The surface this nanobody covers on its target, a bacterial virulence protein, is a patch of helices and loops bordered by a short strand. All structures and binding effects described here come from computation, not from measurement.

Target sequence: MNRGVITISESGTVSIPTDTVWMTMQEIADMYNVFGCYVRKAVKAIFKDGILKEQGVRRHVRKNDRISYDVYSLELVIAVAFRINSIESRAFREFIMQAIIKKQTNRPKLVCLWSKNIMV

Starting nanobody: EVQLVESGGGQVETGGSLRLSCQASGSIDDINQMAWFRQRPGKEREFVATINFRYGRLTYGSSVKGRFTISRDNAKSTVYLQMNSLKPEDTAVYYCYADLINDDSWGQGTQVTVSS

Backbone model:
């Protein structure tokens, strides 16, 4: 199964994959440079709060007859970043914020154009 | 099921050095990272250092950075903490910790005492 994994370097550089993001608990812990117990606690809280439904963000992957594991969607990976405190989780939150700001500044506002069209 | 056994604790004078060892046994292939924590008198257990087994990444607590070095024995799941330039504030019980992702394990702790 081809799946995307996000990584964050020691310098804080976020590497975004080309494949759809699906990450294991271990990969999330490594991304944010935290112990697995922090990720498990965050995931439990996310599902308990009901903000994300487990069926929409968790998949079970069977690699072969003896190996299977769970993977989590980008939506959950992002939600975990807001529930843990590490240099990497802060860097990812900043990365997301900058991506949103960059998209806004690159899209001109069209208010004047459609206002004129409405008068016609 | 990973068992952790610390060794190398003891008493040392200010400015001295000690090397702690933590040997892991059992399901050691499941270990994602190993770490040292410490509990100073009257304080909560605090993070000291960790080594990620997947990427080899080292992370240190701010109070020990530059003085302590975590390392790993390539042949065994043994992790070391080299403690240099020791201060009385480093007096604590030092605990080994193993992160197995779905579970974790703690050692029994080893006492380090730094005298003035």
């Amino acid at each position: 199964m081809n799946r995307g994994v996000i990584t964050i370097s020691e310098s804080g550089t976020v590497s975004i994959p080309t494949d759809t993001v699906w990450m294991t608990m271990q990969e999330i812990a490594d991304m944010y440079n935290v112990f697995g117990c922090y990720v498990r606690k965050a995931v439990k809280a996310i599902f308990k709060d009901g903000i994300l439904k487990e069926q929409g963000v968790r998949r079970h992957v069977r690699k072969n007859d003896r190996i299977s594991y769970d993977v989590y969607s980008l939506e959950l990976v992002i939600a975990v970043a807001f529930r843990i405190n590490s240099i990497e989780s802060r860097a990812f939150r900043e990365f997301i914020m900058q991506a949103i700001i960059k998209k806004q500044t690159n899209r001109p506002k069209l208010v004047c154009l459609w206002s004129k069209n409405i008068m016609v | 099921e990973v068992q952790l056994v610390e060794s190398g604790g003891g008493q040392v004078e200010t400015g001295g050095s000690l090397r702690l060892s933590c040997q892991a046994s059992g399901s050691i292939d499941d270990i994602n990272q190993m770490a040292w924590f410490r509990q100073r008198p009257g304080k909560e257990r605090e993070f000291v250092a960790t080594i990620n087994f997947r990427y080899g990444r080292l992370t240190y607590g701010s109070s020990v950075k530059g003085r302590f070095t975590i390392s790993r024995d390539n042949a065994k799941s043994t992790v070391y903490l080299q403690m240099n330039s020791l201060k009385p504030e480093d007096t604590a019980v030092y605990y080994c910790y193993a992160d197995l992702i779905n579970d974790d394990s703690w050692g029994q702790g080893t006492q380090v005492t730094v005298s003035s």

Residues are numbered sequentially along each chain, not by an antibody scheme. Each step mutates the binder's baseline, the best design so far.

## Step 1: Positions 52 and 102

Problem: Binder Asn52, in CDR2, hydrogen-bonds to target Asp30, while Asn102, in CDR3, grazes target Arg40. What does N52H/N102G do?

Solution: Predicted affinity decreases sharply, and no reliable pose emerges. A bulkier histidine or a more flexible CDR3 could be responsible.

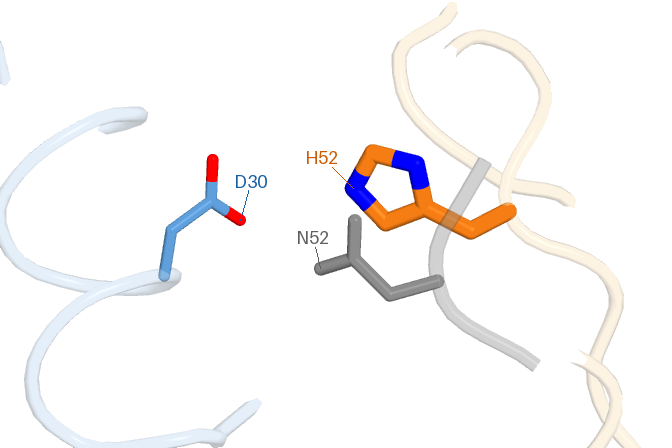
N52H beside target Asp30, with the old side chain gray, the new one orange and target residues blue. Each close-up shows one of several predicted models, with close polar atoms joined by dashes; some don't hold up in repeat predictions, and the text doesn't count them.

## Step 2: Positions 57 and 99

Problem: Binder Arg57 forms salt bridges with target Glu10 and Glu88 and rests against target Glu10 and Asn33. Binder Asp99 lies against target Phe35 and hydrogen-bonds to the target's Gly36 backbone. How does R57L/D99P fare?

Solution: It is computed to be strongly unfavorable, with no dependable pose. Leucine cannot form salt bridges and proline has no hydrogen-bonding side chain, so both may contribute.

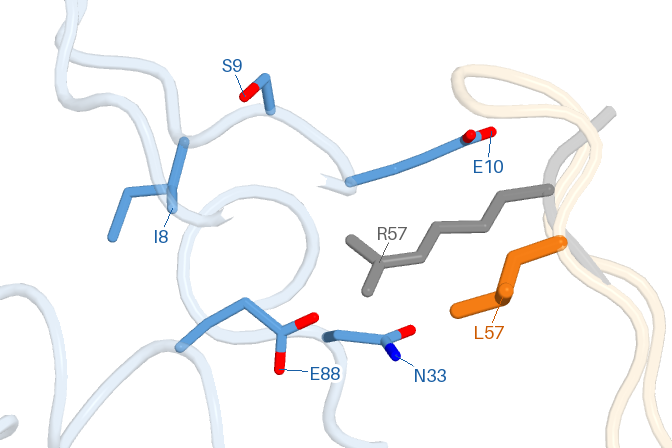
R57L near target Glu10, Asn33 and Glu88.

## Step 3: Positions 57 and 102

Problem: R57N/N102Y replaces the binder arginine that pairs with two target glutamates and the asparagine that skims target Arg40. What follows?

Solution: Predicted affinity decreases steeply, and the binder's placement is uncertain. Like leucine, asparagine lacks arginine's reach and charge, a plausible shared cause, though tyrosine may also interfere.

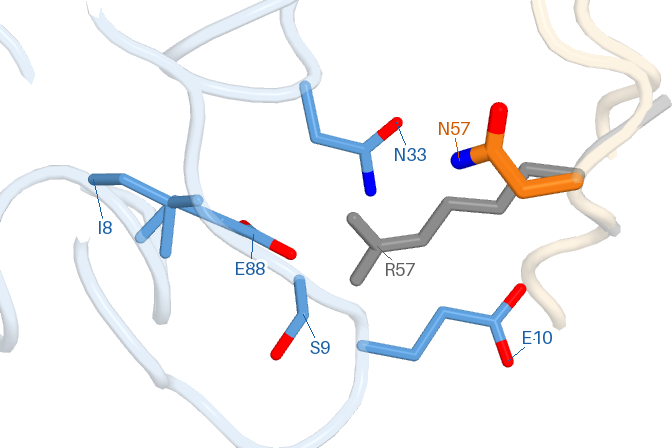
R57N, overlaid on the baseline pose, near target Glu10, Asn33 and Glu88.

## Step 4: Positions 52 and 55

Problem: Binder Asn52 hydrogen-bonds to target Asp30, and binder Tyr55 leans on the same residue. What is the effect of N52D/Y55F?

Solution: The pair is computed to be very unfavorable and gives no trustworthy pose. Aspartate probably repels target Asp30, although the missing tyrosine hydroxyl could matter too.

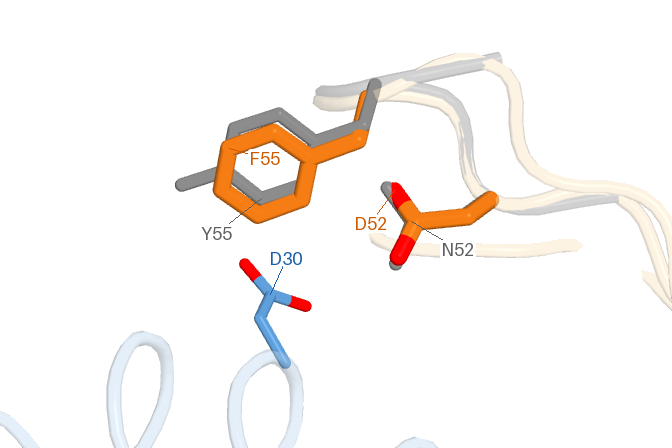
N52D/Y55F, overlaid on the baseline pose, beside target Asp30.

## Step 5: Positions 54 and 103

Problem: Binder Arg54 brushes target Gln26, Glu27 and Asp30, and binder Asp103 brushes target Arg40. What comes of R54K/D103N?

Solution: Predicted affinity is essentially unchanged, so the baseline stays. Lys54 grazes target Asp30 and Asn103 grazes target Arg40. Such marginal contacts apparently tolerate similar side chains.

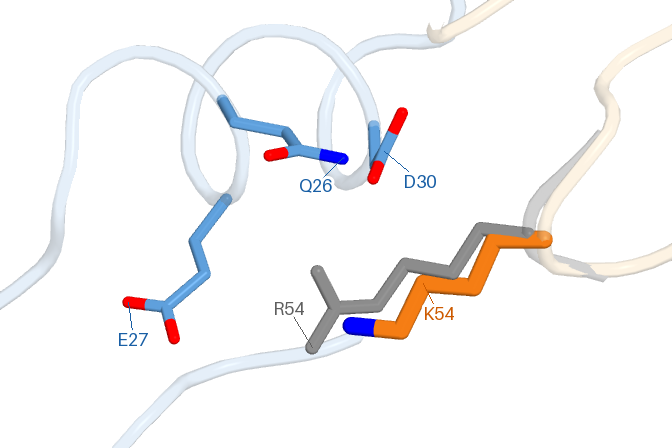
R54K near target Gln26, Glu27 and Asp30.

## Step 6: Positions 101 and 102

Problem: Binder Ile101 sits against target Met25 and Gln26, and its backbone hydrogen-bonds to target Arg40, which binder Asn102 only skims. How does I101T/N102G compare?

Solution: Predicted affinity increases, and this becomes the baseline. Thr101 makes no lasting contact, while Gly102 still skims target Arg40. The binder's Asp103 backbone takes over the bond to that arginine, and binder Asn32 loses its bond to target Asp30. These contacts do not explain the gain; perhaps smaller residues let CDR3 settle more comfortably.

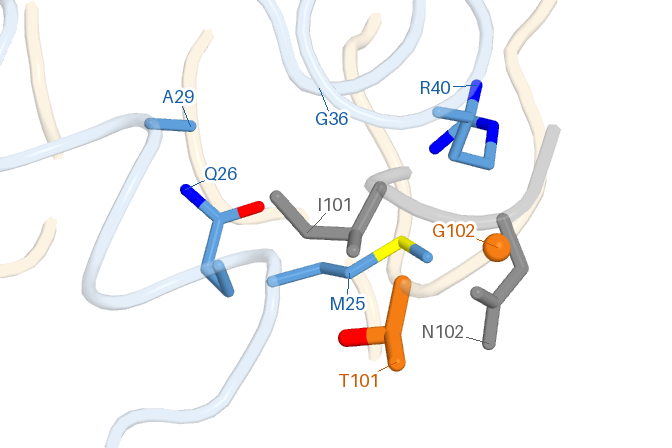
I101T/N102G near target Met25, Gln26 and Arg40.

## Step 7: Positions 52 and 103

Problem: Binder Asn52 hydrogen-bonds to target Asp30, and the binder's Asp103 backbone to target Arg40. Where does N52H/D103G lead?

Solution: It is computed to be unfavorable and is set aside. His52 and Gly103 keep both bonds, while a hydrogen bond to target Asn33 passes from binder Thr59 to Arg57. The contacts offer no clear cause, but histidine may fit less well.

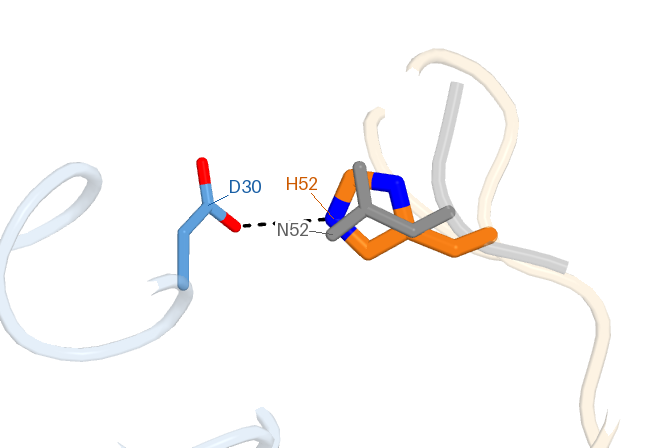
N52H beside target Asp30.

## Step 8: Positions 53 and 54

Problem: In this baseline, binder Arg54 forms a salt bridge with target Asp30, whereas binder Phe53 has no persistent contact. What happens with F53L/R54K?

Solution: The computed effect is roughly neutral, and the baseline stands. Neither new residue contacts the target steadily, and binder Arg57 loses its salt bridge to target Glu10. Both lost bridges seem dispensable here, perhaps because water competes for them.

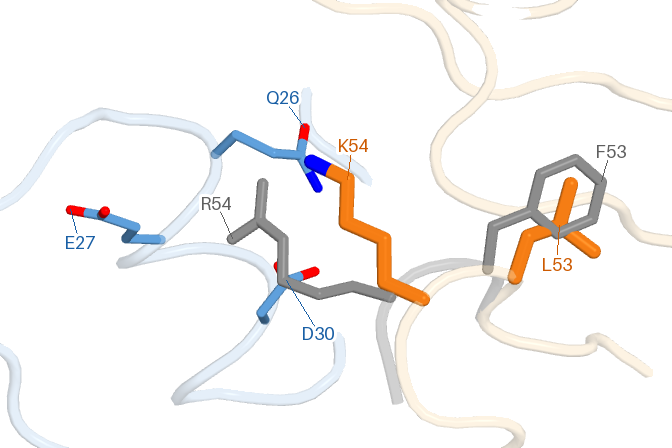
F53L/R54K near target Gln26, Glu27 and Asp30.

## Step 9: Positions 52 and 104

Problem: N52H/D104V alters the binder asparagine bonded to target Asp30 and an aspartate that lightly touches target Cys37 and Arg40. What is the result?

Solution: A large decrease in predicted affinity follows, with no convincing pose. All three His52 variants so far have lost ground, which casts suspicion on histidine, though it never appears alone.

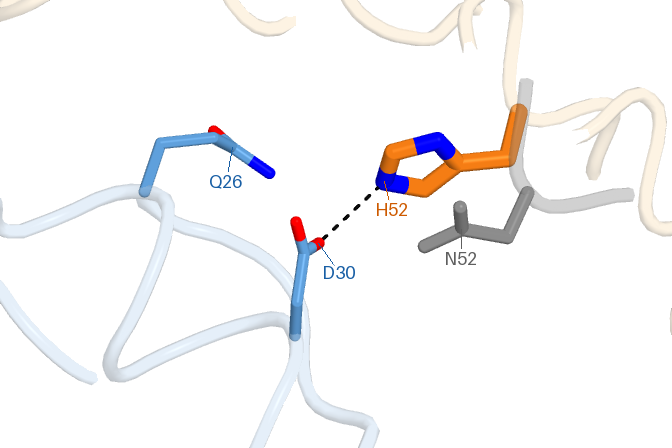
N52H near target Gln26 and Asp30.

## Step 10: Positions 32 and 54

Problem: Binder Asn32, in CDR1, rests on and hydrogen-bonds to target Gln26, and binder Arg54 pairs with target Asp30. How does N32D/R54A perform?

Solution: It is computed to be highly unfavorable, leaving the pose unresolved. Adding a negative charge and removing a positive one probably suits target Glu27 and Asp30 poorly.

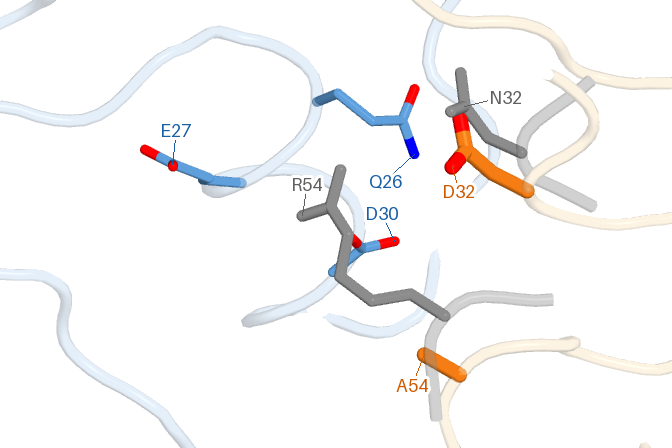
N32D/R54A near target Gln26, Glu27 and Asp30.

## Step 11: Positions 33 and 103

Problem: Binder Gln33 hydrogen-bonds to the target's Val34 backbone and lies against target Phe35. The binder's Asp103 backbone bonds to target Arg40. What does Q33Y/D103G bring?

Solution: The pair is computed to be favorable and becomes the baseline. Tyr33 hydrogen-bonds to target Asn33 and the target's Ala29 and Val34 backbones, and nestles against target Asn33, Val34 and Phe35. Gly103 only grazes target Arg40. Binder Arg57 gains a bond to the target's Ile8 backbone and stops resting on target Asn33, while binder Phe47 leaves target Phe35. Tyrosine's combination of ring and hydroxyl is the likely benefit, though glycine may contribute.

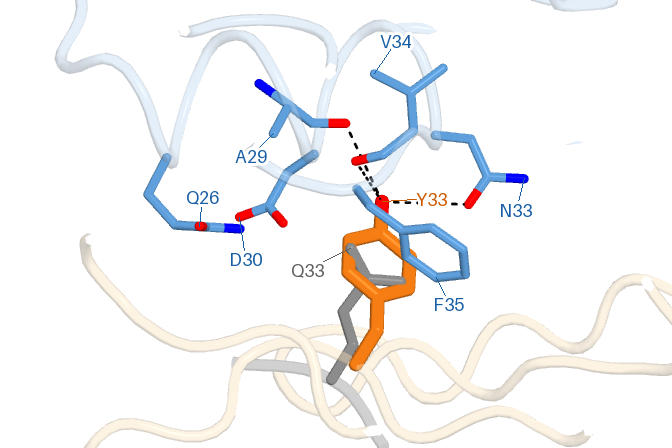
Q33Y among target Ala29, Asn33, Val34 and Phe35.

## Step 12: Positions 33 and 54

Problem: Binder Tyr33 engages target Ala29, Asn33, Val34 and Phe35, and binder Arg54 pairs with target Asp30. What changes with Y33Q/R54K?

Solution: Predicted affinity decreases. Gln33 keeps only the contacts with target Val34 and Phe35, and Lys54 merely brushes target Asp30. Binder Phe47 and Arg57 regain their earlier packing, and the bond to target Ile8 disappears. Since both earlier R54K variants were about neutral, losing tyrosine is the likelier cause.

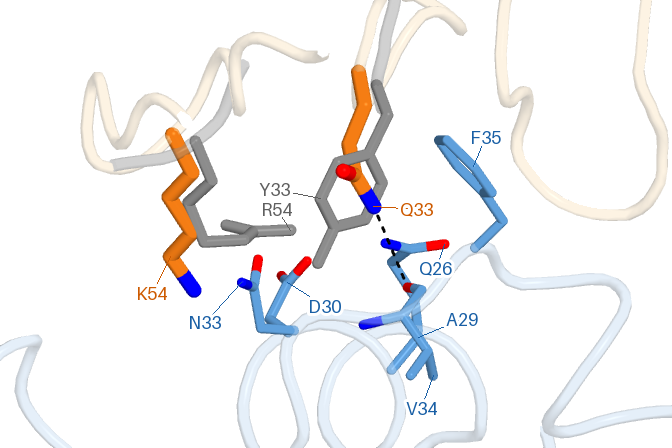
Y33Q/R54K near target Asp30, Val34 and Phe35.

## Step 13: Positions 32 and 97

Problem: Binder Asn32 bonds to target Gln26, and binder Tyr97 presses against target Phe35. How does N32T/Y97L turn out?

Solution: Predicted affinity decreases greatly, and no pose can be trusted. Threonine may not reach its partner, and leucine offers the target no aromatic face.

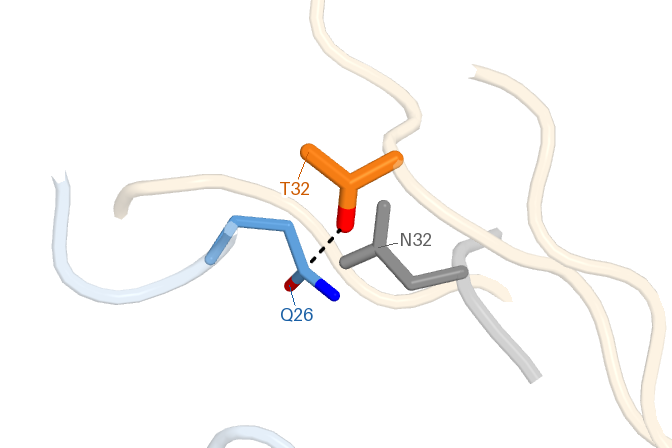
N32T beside target Gln26.

## Step 14: Positions 32 and 99

Problem: N32H/D99N replaces the binder asparagine bonded to target Gln26 and the aspartate contacting target Phe35 and Gly36. What should one expect?

Solution: The change is computed to be strongly unfavorable, without a settled pose. Histidine may crowd its site, and asparagine may accept the backbone hydrogen bond less well than aspartate.

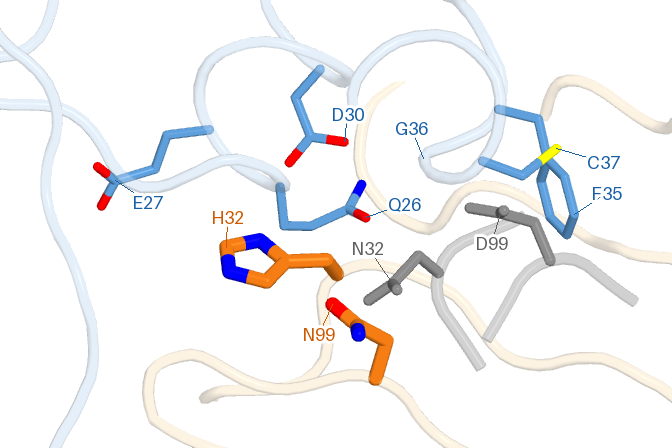
N32H/D99N near target Gln26, Phe35 and Gly36.

## Step 15: Positions 33 and 58

Problem: Binder Tyr33 contacts target Ala29, Asn33, Val34 and Phe35, while binder Leu58 skims target Glu10. What does Y33E/L58I do?

Solution: Predicted affinity decreases heavily, and the pose is in doubt. Glutamate lacks the ring and cannot donate hydrogen bonds to backbone carbonyls, making it a stronger suspect than the conservative isoleucine.

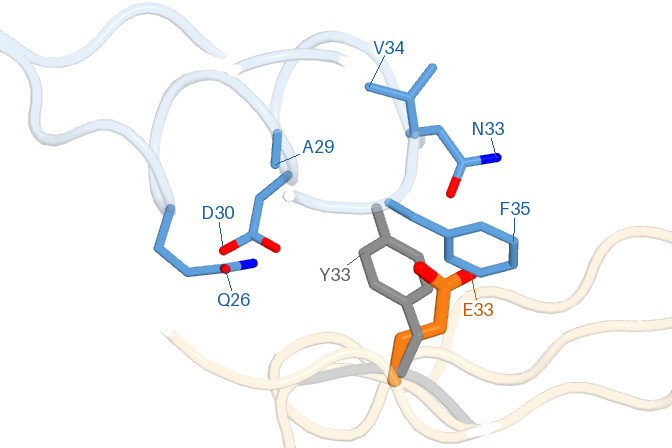
Y33E, overlaid on the baseline pose, near target Ala29, Asn33, Val34 and Phe35.

## Step 16: Positions 97 and 100

Problem: Binder Tyr97 lies against target Phe35, and binder Leu100 grazes target Arg40. How does Y97L/L100N fare?

Solution: It is computed to be very unfavorable, with no reliable placement. Both Leu97 variants suffer badly, suggesting that the aromatic ring matters, although neither isolates it.

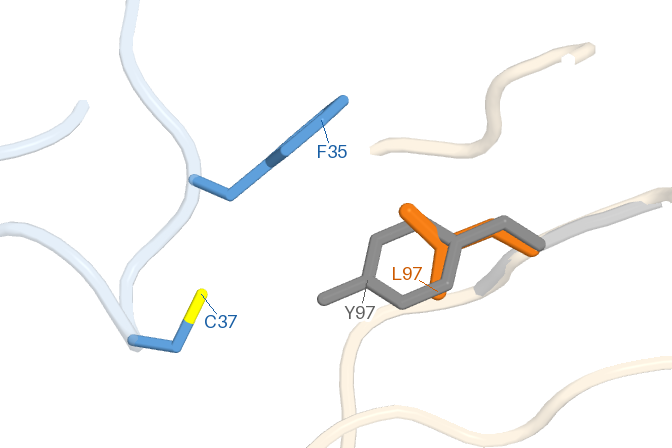
Y97L, overlaid on the baseline pose, near target Phe35 and Cys37.

## What this target wants

The best design carries Q33Y/I101T/N102G/D103G, from steps 6 and 11. Its predicted affinity is far above the starting design's, though its modelled interface is only moderately certain.

Final nanobody: EVQLVESGGGQVETGGSLRLSCQASGSIDDINYMAWFRQRPGKEREFVATINFRYGRLTYGSSVKGRFTISRDNAKSTVYLQMNSLKPEDTAVYYCYADLTGGDSWGQGTQVTVSS

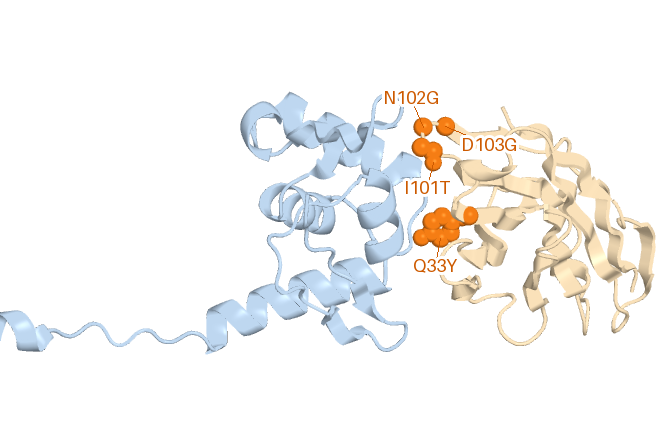
The final complex, with the target pale blue, the binder pale orange and side chains that differ from the start as orange spheres.

The predictions favor enclosing target Phe35 with binder Tyr33, Ala35, Phe37, Thr50, Tyr97 and Asp99. Tyrosine suits position 33, apparently by combining packing with hydrogen bonds. An aromatic ring appears preferred at 97, and aspartate at 99 to bond the target's Gly36 backbone.

Around that center, they favor compact, neutral asparagines at binder positions 32 and 52, facing target Gln26 and Asp30, and a long, positive arginine at 57, reaching target Glu88 and Ile8. Binder Tyr55 and Thr59 add contacts with target Asp30 and Asn33. Position 54 accepts arginine or lysine, and small residues suit 101 to 103.

Because mutations come in pairs, individual roles remain inferences. With that caution, the predictions argue against new acidic side chains near target Asp30, histidine at binder position 52, shortening binder Arg57, and removing the aromatic rings that meet target Phe35.